User: The target is the ribonuclease VapC from Actinomycetes.
Target sequence: MIALDASVLIAVLRSADPHHDAALGVFERDDEFVAHTLTLAEVLTGAVRTGQDQELVDLFTRLGIQELGRLENEALRLARLRAETPLKLPDCCVLLAAESQLAALATFDARLAATAAGRGVSVIGG
Starting binder sequence: DRDELRALLLALDAFFAREEERRERSGVDPSSSRRVRARRRRAYIAVLLSLEEIVVTESRRRR

A model of the two together, with the target as the first chain:
Amino acid sequence: MIALDASVLIAVLRSADPHHDAALGVFERDDEFVAHTLTLAEVLTGAVRTGQDQELVDLFTRLGIQELGRLENEALRLARLRAETPLKLPDCCVLLAAESQLAALATFDARLAATAAGRGVSVIGG
Amino acid sequence: DRDELRALLLALDAFFAREEERRERSGVDPSSSRRVRARRRRAYIAVLLSLEEIVVTESRRRR
């Protein structure tokens, strides 16, 4: 299972992104994908503004990206990550998704990659 | 075009549904099933990229 950061989703959806080919490689792995609700919301915002949101949601489903539902004690768990790491809350959500699901974490963000690795999470892209 | 994207995705859905029915009847090797899933993901991404019409919000790398 692979927990997805917004940077991977954005890169795969933009052919000119410097990480586009690496992002394609993430989705060509034979694995399942999960993303936190906030992560999906960040990526969907532009599509909502242009009326393309349903098409993008349908694509996420076809890629096998599952939305991670609310976790037990989620607010406290996020607060602990935010207090104990250099990460802001959006990145804490990605890290929580990876840790709670015992998943690898896919990201192109160096700070998130280094923080996840330091906590024993396998990192893709970082 | 939004309608063209939807039509292409639905056509791929139908194609892959028929492929999966054939595979279930023949009892296909599990390793082949994993390779099929990866190939199907590539096809869906390729359809999106052929249209290049979906707007995504650029995020700052530091958040």
């Amino acid at each position: 299972m692979i927990a997805l950061d917004a940077s991977v989703l954005i890169a795969v959806l933009r052919s000119a992104d410097p990480h586009h080919d690496a992002a394609l490689g993430v989705f060509e792995r034979d694995d399942e994908f999960v993303a936190h609700t906030l992560t999906l919301a960040e990526v969907l915002t532009g599509a909502v503004r242009t009326g393309q949101d349903q098409e993008l949601v349908d694509l996420f489903t076809r890629l096998g990206i599952q939305e991670l539902g609310r976790l037990e004690n989620e607010a406290l768990r996020l607060a602990r990550l935010r207090a104990e790491t250099p990460l802001k809350l959006p990145d804490c959500c990605v890290l929580l998704a990876a840790e709670s699901q015992l998943a690898a974490l896919a990201t192109f963000d160096a700070r998130l990659a280094a923080t996840a690795a330091g906590r024993g999470v396998s990192v893709i892209g970082g | 075009d939004r309608d063209e994207l939807r039509a292409l995705l639905l056509a791929l859905d139908a194609f892959f549904a028929r492929e999966e029915e054939r595979r279930e009847r023949s009892g296909v090797d599990p390793s082949s099933s994993r390779r099929v899933r990866a190939r199907r993901r590539r096809a869906y991404i390729a359809v999106l990229l052929s249209l290049e019409e979906i707007v995504v919000t650029e995020s700052r790398r530091r958040r």
All the structures and outcomes discussed here come from computation; none has been measured in a laboratory. The first design carries p.Arg37Leu + p.Leu48Phe, both on the binder's helix 2. How does it fare?

Expert: It ranks higher than the start, so both substitutions are carried forward. Binder Arg37 forms a salt bridge with target Asp30, and Leu37 gives that up, keeping only a marginal contact. Position 48 moves the other way: Leu48 rests against target Leu59 alone, while Phe48 also reaches Leu13, Glu55 and Leu56. A plausible reading is that the larger aromatic ring covers more of a largely greasy patch, outweighing the lost salt bridge, though the two changes are not tested apart.

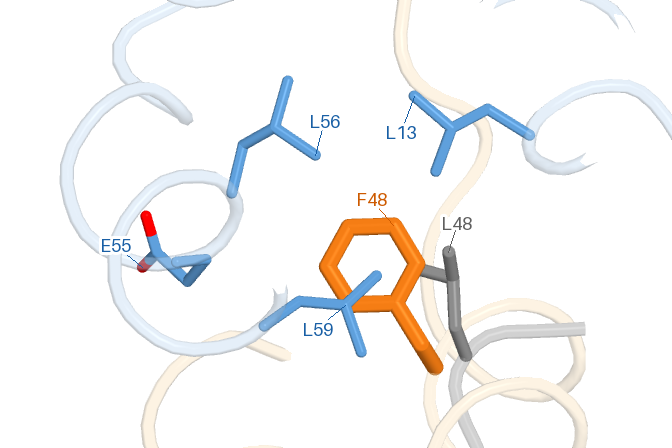
Close-up of p.Leu48Phe, with the old side chain in gray, the new one in orange, and target residues Leu13, Glu55, Leu56 and Leu59 in blue. These views use one predicted model apiece and draw its polar contacts as dashes; some don't hold up in repeat predictions, and the text doesn't count them.

User: On that lead, what does p.Leu10Tyr + p.Arg60Trp do? Position 10 is on helix 1 and position 60 on helix 2.

Expert: By the score it is level with the current lead, which stays in place. Tyr10 makes no more of target Arg62 than Leu10 does, a glancing contact in both cases. Trp60 touches more than Arg60: target Glu42 and Val43 as well as Ile10. Elsewhere, the salt bridge to target Glu55 passes from binder Arg2 to binder Arg6. That exchange may be why the extra contact from the tryptophan brings no visible gain.

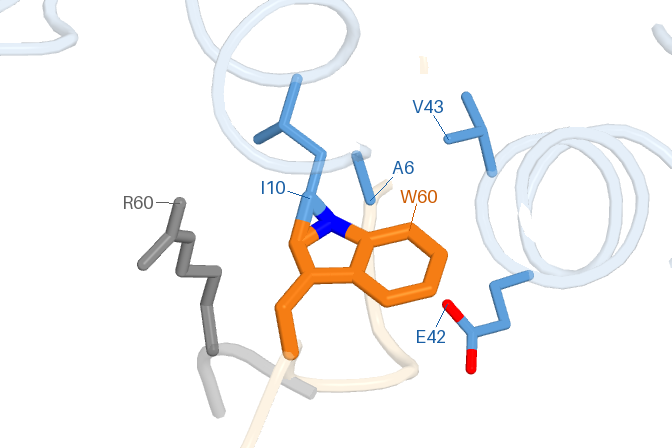
Close-up of p.Arg60Trp, with the old binder laid onto the new pose and target residues Ala6, Ile10, Glu42 and Val43 shown.

User: What about p.Ala38Glu + p.Ile54Arg, both on helix 2?

Expert: Predicted binding is weaker, and the current lead stands. In that lead, binder Ala38 sits against target Glu28, and Ile54 lies on target Ala47 and Gln52. With the substitutions, the model no longer places the binder with confidence, so there are no new contacts to interpret. Glu38 would bring a negative charge towards the negative Glu28, a likely source of trouble, but the share of Arg54 in the result cannot be separated out.

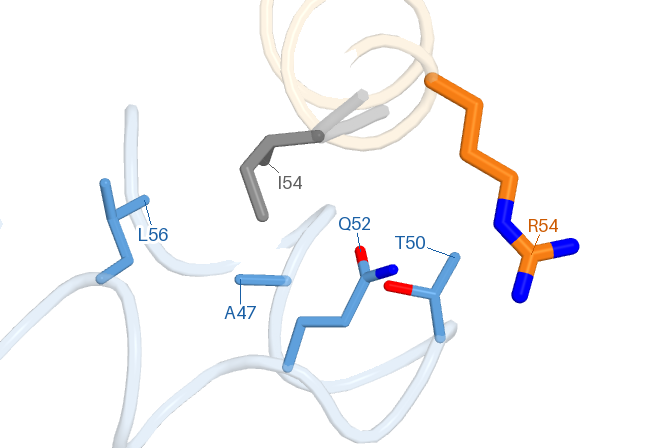
Close-up of p.Ile54Arg, with target residues Ala47, Thr50, Gln52 and Leu56 shown.

User: Now p.Arg6Glu + p.Ile54Ala, one on each helix?

Expert: There is no clear change in predicted binding, so neither substitution is adopted. Binder residue 6 has no lasting contact with the target as either arginine or glutamate. At position 54, alanine is smaller than isoleucine and loses the packing on target Ala47, keeping only a light touch on Gln52. The even result suggests that the contact made by Ile54 is worth little here.

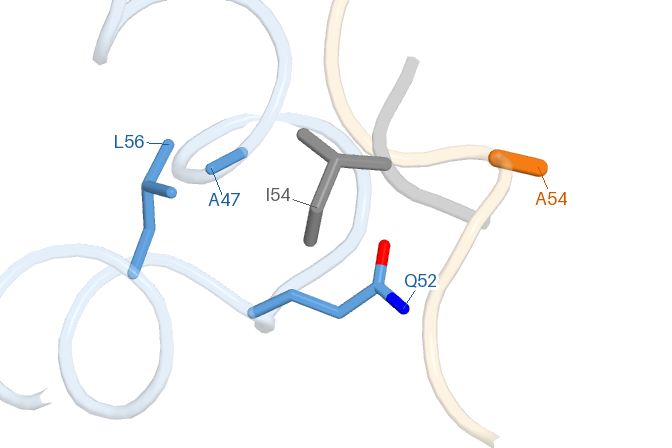
Close-up of p.Ile54Ala, with target residues Ala47, Gln52 and Leu56 shown.

User: And p.Leu5Lys + p.Arg42His + p.Tyr44Glu?

Expert: This design ranks far lower than the current lead, and the binder loses its confident placement. In the lead, Leu5 packs on target Glu55, Arg42 forms a salt bridge with target Glu28, and Tyr44 packs on target Arg62. Histidine is a weaker positive partner for Glu28 than arginine, which may contribute. Yet Lys5 and Glu44 both bring a charge opposite to that of their target neighbor, so simple charge matching does not explain the drop, and no single substitution can be blamed.

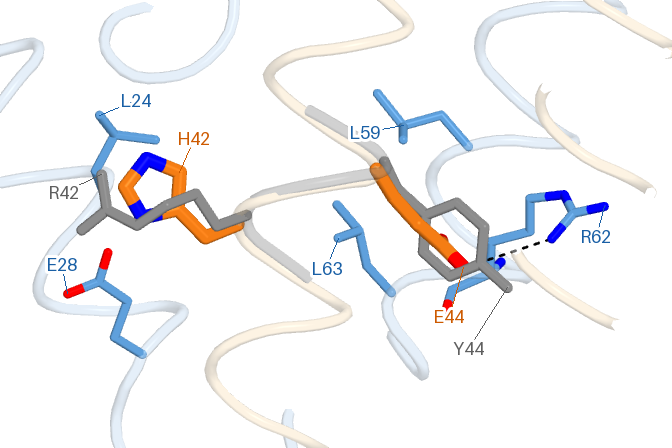
Close-up of p.Arg42His and p.Tyr44Glu, with target residues Leu24, Glu28, Leu59, Arg62 and Leu63 shown.

User: What happens with p.Leu5Tyr + p.Phe15Arg, both on helix 1?

Expert: It is superior by the score and becomes the current lead. Tyr5 rests on target Glu55, just as Leu5 does, but offers a larger surface with a polar group, which may suit a residue that is itself charged. Position 15 has no steady contact with the target before or after. A hydrogen bond between binder Glu52 and target Gln52 disappears, evidently without spoiling the result. The pair is carried forward together, so the gain cannot be assigned to Tyr5 alone.

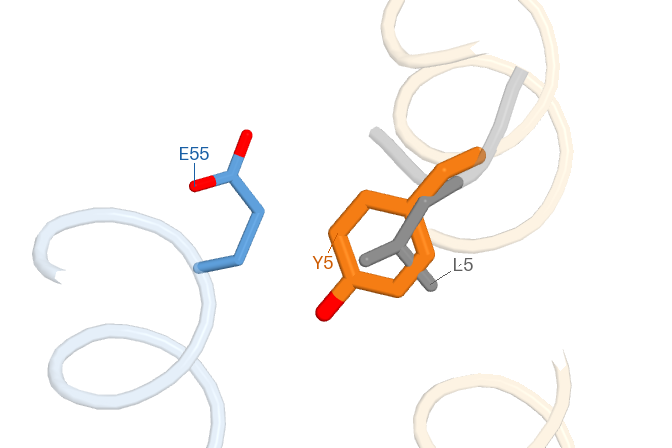
Close-up of p.Leu5Tyr, with target residue Glu55 shown.

User: On the new lead, how does p.Tyr5Lys + p.Tyr44Phe + p.Glu52Lys do?

Expert: Predicted binding is much weaker, again without a confident placement, and the lead is unchanged. The design gives up Tyr5 on target Glu55 and alters Tyr44, which lies on target Arg62. Glu52 has no steady contact to lose. Phe44 keeps the aromatic ring and drops only the hydroxyl, so that polar group may matter beside Arg62. The lysine at position 5 is an equally open suspect, since it also appears in the earlier design that fell this far.

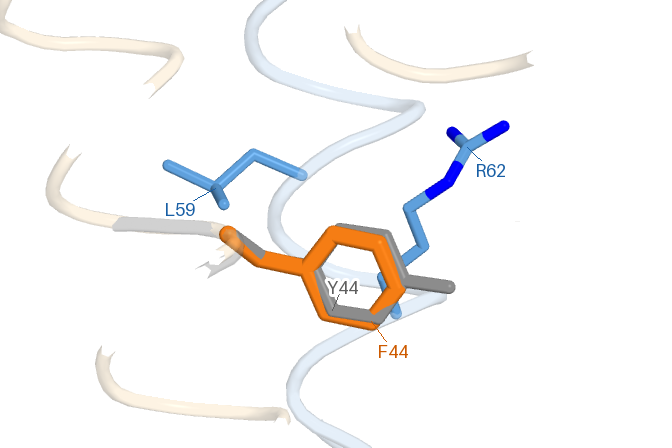
Close-up of p.Tyr44Phe, with target residues Leu59 and Arg62 shown.

User: Next, p.Asp1Ala + p.Leu9Val + p.Leu51Tyr?

Expert: This design ranks higher, and all three substitutions enter the current lead. Residue 1, in the loop before helix 1, has no steady contact in either form. On helix 1, Val9 still packs on target Arg62, as Leu9 does. On helix 2, Leu51 touches target Glu55, whereas Tyr51 covers both Glu55 and Gln52. Tyrosine's size and mixed character seem a good match for these two polar neighbors, though the gain belongs to the set. A contact between binder Val56 and target Arg14 is lost along the way.

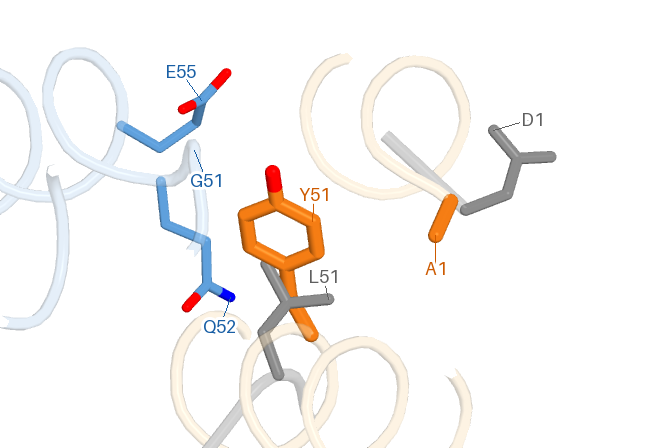
Close-up of p.Leu51Tyr and p.Asp1Ala, with target residues Gly51, Gln52 and Glu55 shown.

User: Does p.Phe16Tyr + p.Glu52Leu change anything?

Expert: Yes, it ranks higher and becomes the current lead. The contacts say little about why. Residue 16, on helix 1, has no steady contact as phenylalanine or tyrosine, and residue 52, on helix 2, only grazes target Leu13 and Gln52 both before and after. Removing a charge next to the greasy Leu13 may help slightly, but that is a guess, and the two substitutions are not separated.

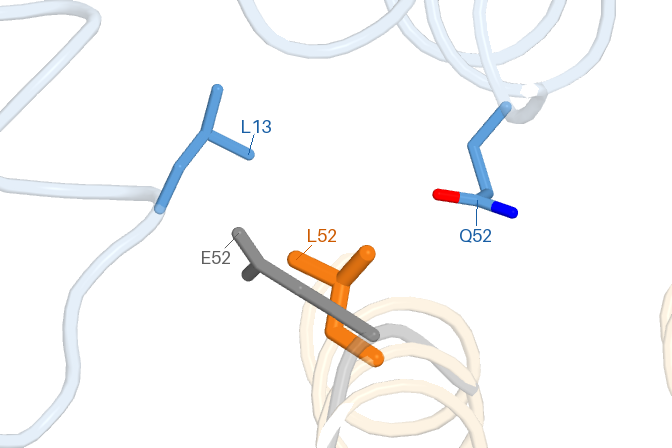
Close-up of p.Glu52Leu, with target residues Leu13 and Gln52 shown.

User: Then p.Arg2Leu + p.Tyr44Arg?

Expert: It ranks far lower, so the lead is kept. Binder Arg2 does three things in the lead: its side chain hydrogen-bonds to the backbone of target Gly51, forms a salt bridge with target Glu55 and packs on that same residue. Leu2 retains only the packing. Arg44 still lies on target Arg62, but now two positive charges sit close together, which probably costs binding in the model. Binder Leu52 gains packing on target Gln52, far from enough to compensate.

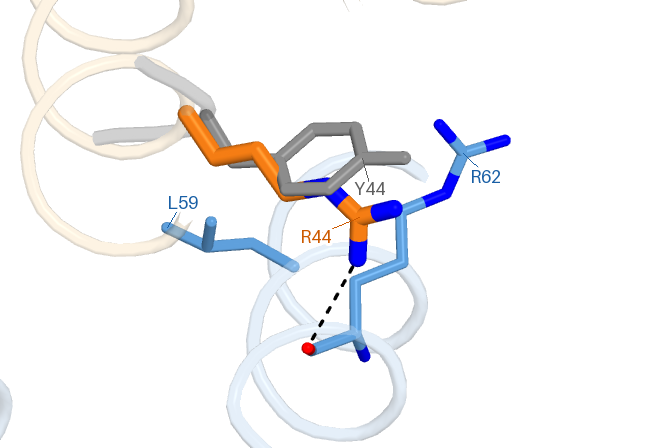
Close-up of p.Tyr44Arg, with target residues Leu59 and Arg62 shown.

User: And p.Arg2Ala + p.Tyr44Trp?

Expert: Predicted binding is again much weaker, and the lead holds. Ala2 is too short and too plain to replace Arg2: the hydrogen bond to Gly51 and the salt bridge to Glu55 go, leaving a faint contact with Glu55. Trp44 still packs on target Arg62, and Leu52 again gains contact with Gln52. The lost polar contacts of Arg2 are the visible damage, but whether they account for so large a drop, or the bulkier Trp44 shares in it, stays open.

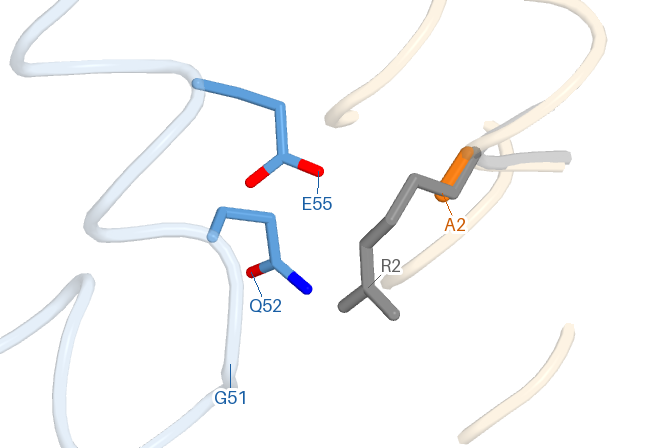
Close-up of p.Arg2Ala, with target residues Gly51, Gln52 and Glu55 shown.

User: What does p.Tyr5Asn + p.Arg41Met do?

Expert: This one is far inferior by the score, with no trustworthy placement of the binder. Arg41, on helix 2, is among the busiest residues in the lead. Its side chain hydrogen-bonds to the backbone of target Phe27, Arg29, Asp31 and Leu63, and packs on Phe27, Phe33 and Leu63. Methionine could still offer greasy contact but cannot supply those hydrogen bonds, which probably explains much of the fall. Asn5 also replaces the tyrosine on Glu55, so the blame is not fully settled.

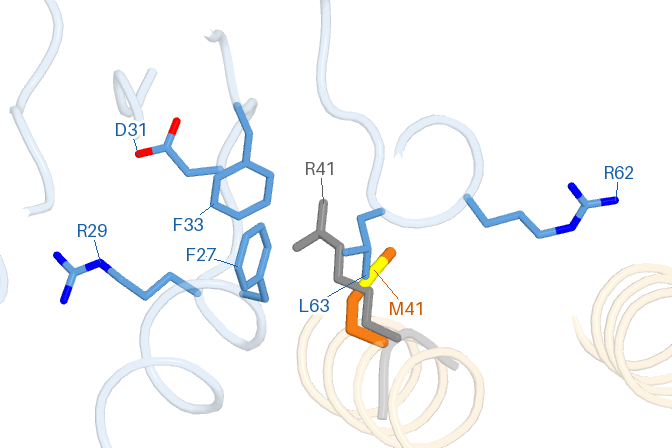
Close-up of p.Arg41Met, with target residues Phe27, Arg29, Asp31, Phe33, Arg62 and Leu63 shown.

User: How about p.Arg2Val + p.Val55Leu?

Expert: It comes out even with the current lead and is not adopted. Val2 loses the hydrogen bond to Gly51 and the salt bridge to Glu55 but still packs on Glu55. Leu55 packs on target Gln52 as Val55 does. So losing the polar contacts of Arg2 need not be costly, unless Leu55 quietly makes up for it. That shifts some suspicion for the two earlier large drops towards the changes at Tyr44.

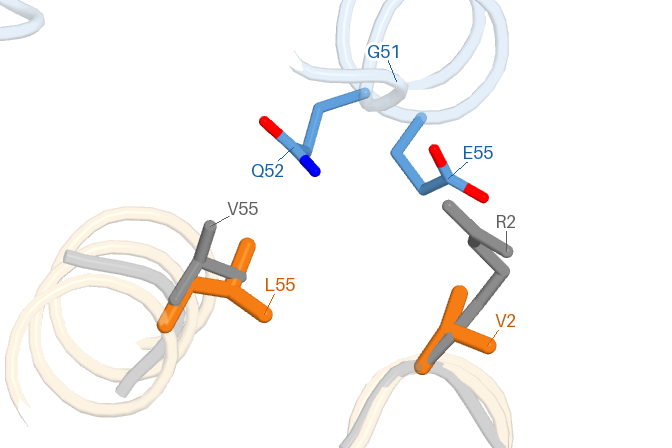
Close-up of p.Arg2Val and p.Val55Leu, with target residues Gly51, Gln52 and Glu55 shown.

User: And p.Arg6Asn + p.Arg42Lys + p.Leu49Val?

Expert: Predicted binding is weaker, and the lead remains. Asn6 makes only slight contact with target Glu55. Lys42 keeps the salt bridge with target Glu28 but loses the packing that Arg42 has there. Val49 still packs on target Leu13 and adds Ser15. The binder also shifts in its predicted pose, and Tyr51 comes away from Gln52 and Glu55. Losing that contact fits the lower rank, but which substitution causes the shift is unclear.

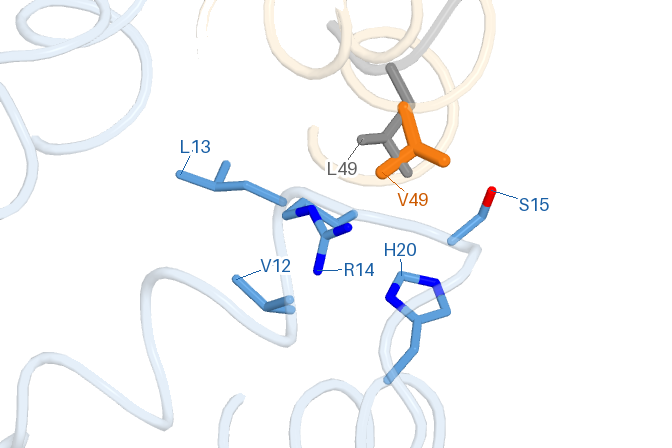
Close-up of p.Leu49Val, with target residues Val12, Leu13, Arg14, Ser15 and His20 shown.

User: What of p.Glu21Arg + p.Val28Ala + p.Val47Leu?

Expert: It is superior by the score and becomes the current lead with all three substitutions. None of these positions, on helix 1, in the loop and on helix 2 respectively, has a steady contact with the target before or after. The interface therefore offers no explanation. An effect on the binder's own folding or stability is possible, but nothing here shows it.

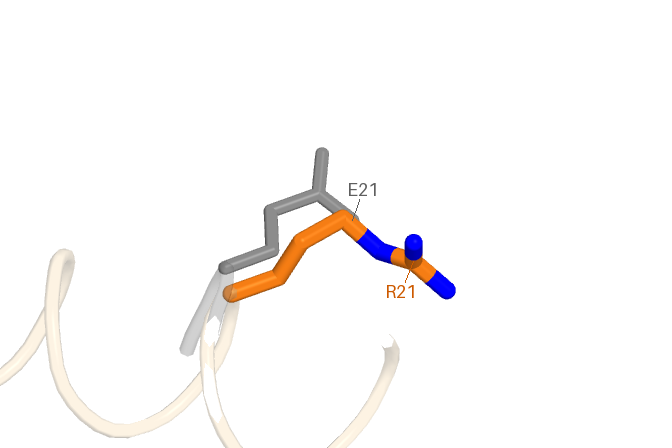
Close-up of p.Glu21Arg, with no target residue near enough to be drawn.

User: On this lead, what does p.Asp13Asn + p.Leu37Phe do?

Expert: It ranks lower, so the lead stays. Binder Asp13, on helix 1, forms a salt bridge with target Arg62. Asparagine is similar in size but uncharged, and is left with only a passing contact, a likely reason for the weaker prediction. Phe37 loses even the slight touch that Leu37 has on target Asp30, so it may add a little to the loss.

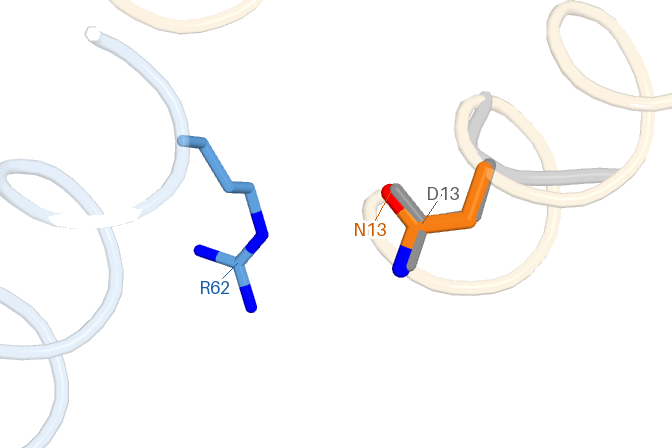
Close-up of p.Asp13Asn, with target residue Arg62 shown.

User: And p.Val36Leu + p.Ser50Lys + p.Ile54Ala, all on helix 2?

Expert: Predicted binding is essentially unchanged, and the lead is retained. None of the three residues holds a steady contact with the target in either form, so a flat result is unsurprising. Ile54, which touches target Ala47 and Gln52 in earlier leads, no longer does so in this one.

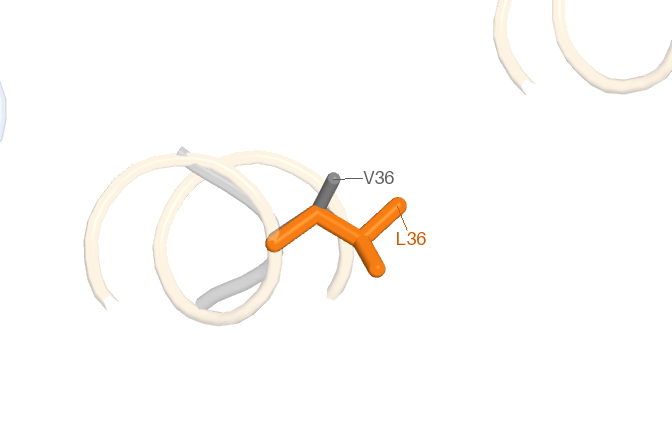
Close-up of p.Val36Leu, with no target residue near enough to be drawn.

User: Which design is best overall, and how does it compare with the start?

Expert: The best is the lead set by p.Glu21Arg + p.Val28Ala + p.Val47Leu, which also holds every substitution adopted before it. It ranks far higher than the start, and its interface is modelled with confidence.
Final binder sequence: ARDEYRALVLALDARYAREERRRERSGADPSSSRRVLARRRRAYIALFLSYLEIVVTESRRRR

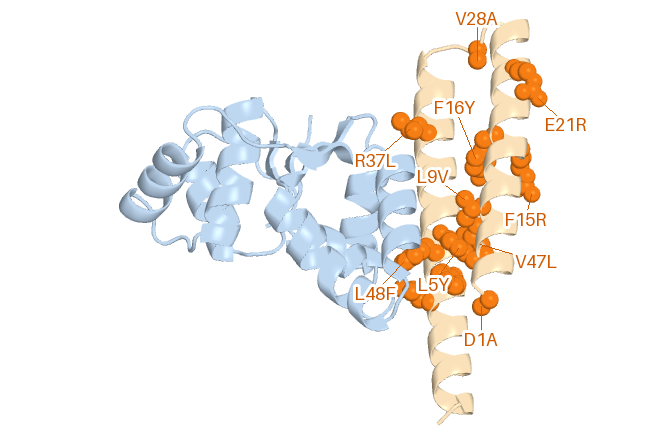
The whole final complex, with the target in pale blue, the binder in pale orange, and the side chains that differ from the start as orange spheres.

User: So what does this target want from a binder?

Expert: The predictions favor a binder whose two helices combine well-placed charges with broad, partly greasy side chains. On helix 2, Arg41 looks central, because it both hydrogen-bonds to the target's backbone and packs on Phe27, Phe33 and Leu63; its one replacement, methionine, falls far, though alongside a change at position 5. Arg42 suits Glu28, and the designs with histidine or lysine there rank lower, always in company. Position 38, facing the same Glu28, seems to want something small and without negative charge.

Near Leu13, Leu56 and Leu59, a large aromatic such as Phe48 is favored, with Leu49 beside it. Ile45 packs on Val12, Leu24, Phe27 and Leu63, but no substitution tests it. Around Gln52 and Glu55, tyrosines at positions 5 and 51 do well; lysine or asparagine at position 5 appears only in designs that fall far. Arg2 adds polar contacts there, yet valine holds level in one pairing, so it looks useful rather than essential.

Against Arg62, Asp13 is worth keeping for its charge, and position 9 accepts leucine or valine. Tyr44 is the safest choice at its position: glutamate, phenylalanine, arginine and tryptophan all occur in designs that rank far lower, though never alone.

What to avoid, then, is a positive charge at position 44, a negative one near Glu28, and the loss of Arg41's hydrogen bonds. Position 54 tolerates alanine, so it is a poor place to seek gains through contact. Positions away from the target can still move the prediction, for reasons the contacts do not reveal.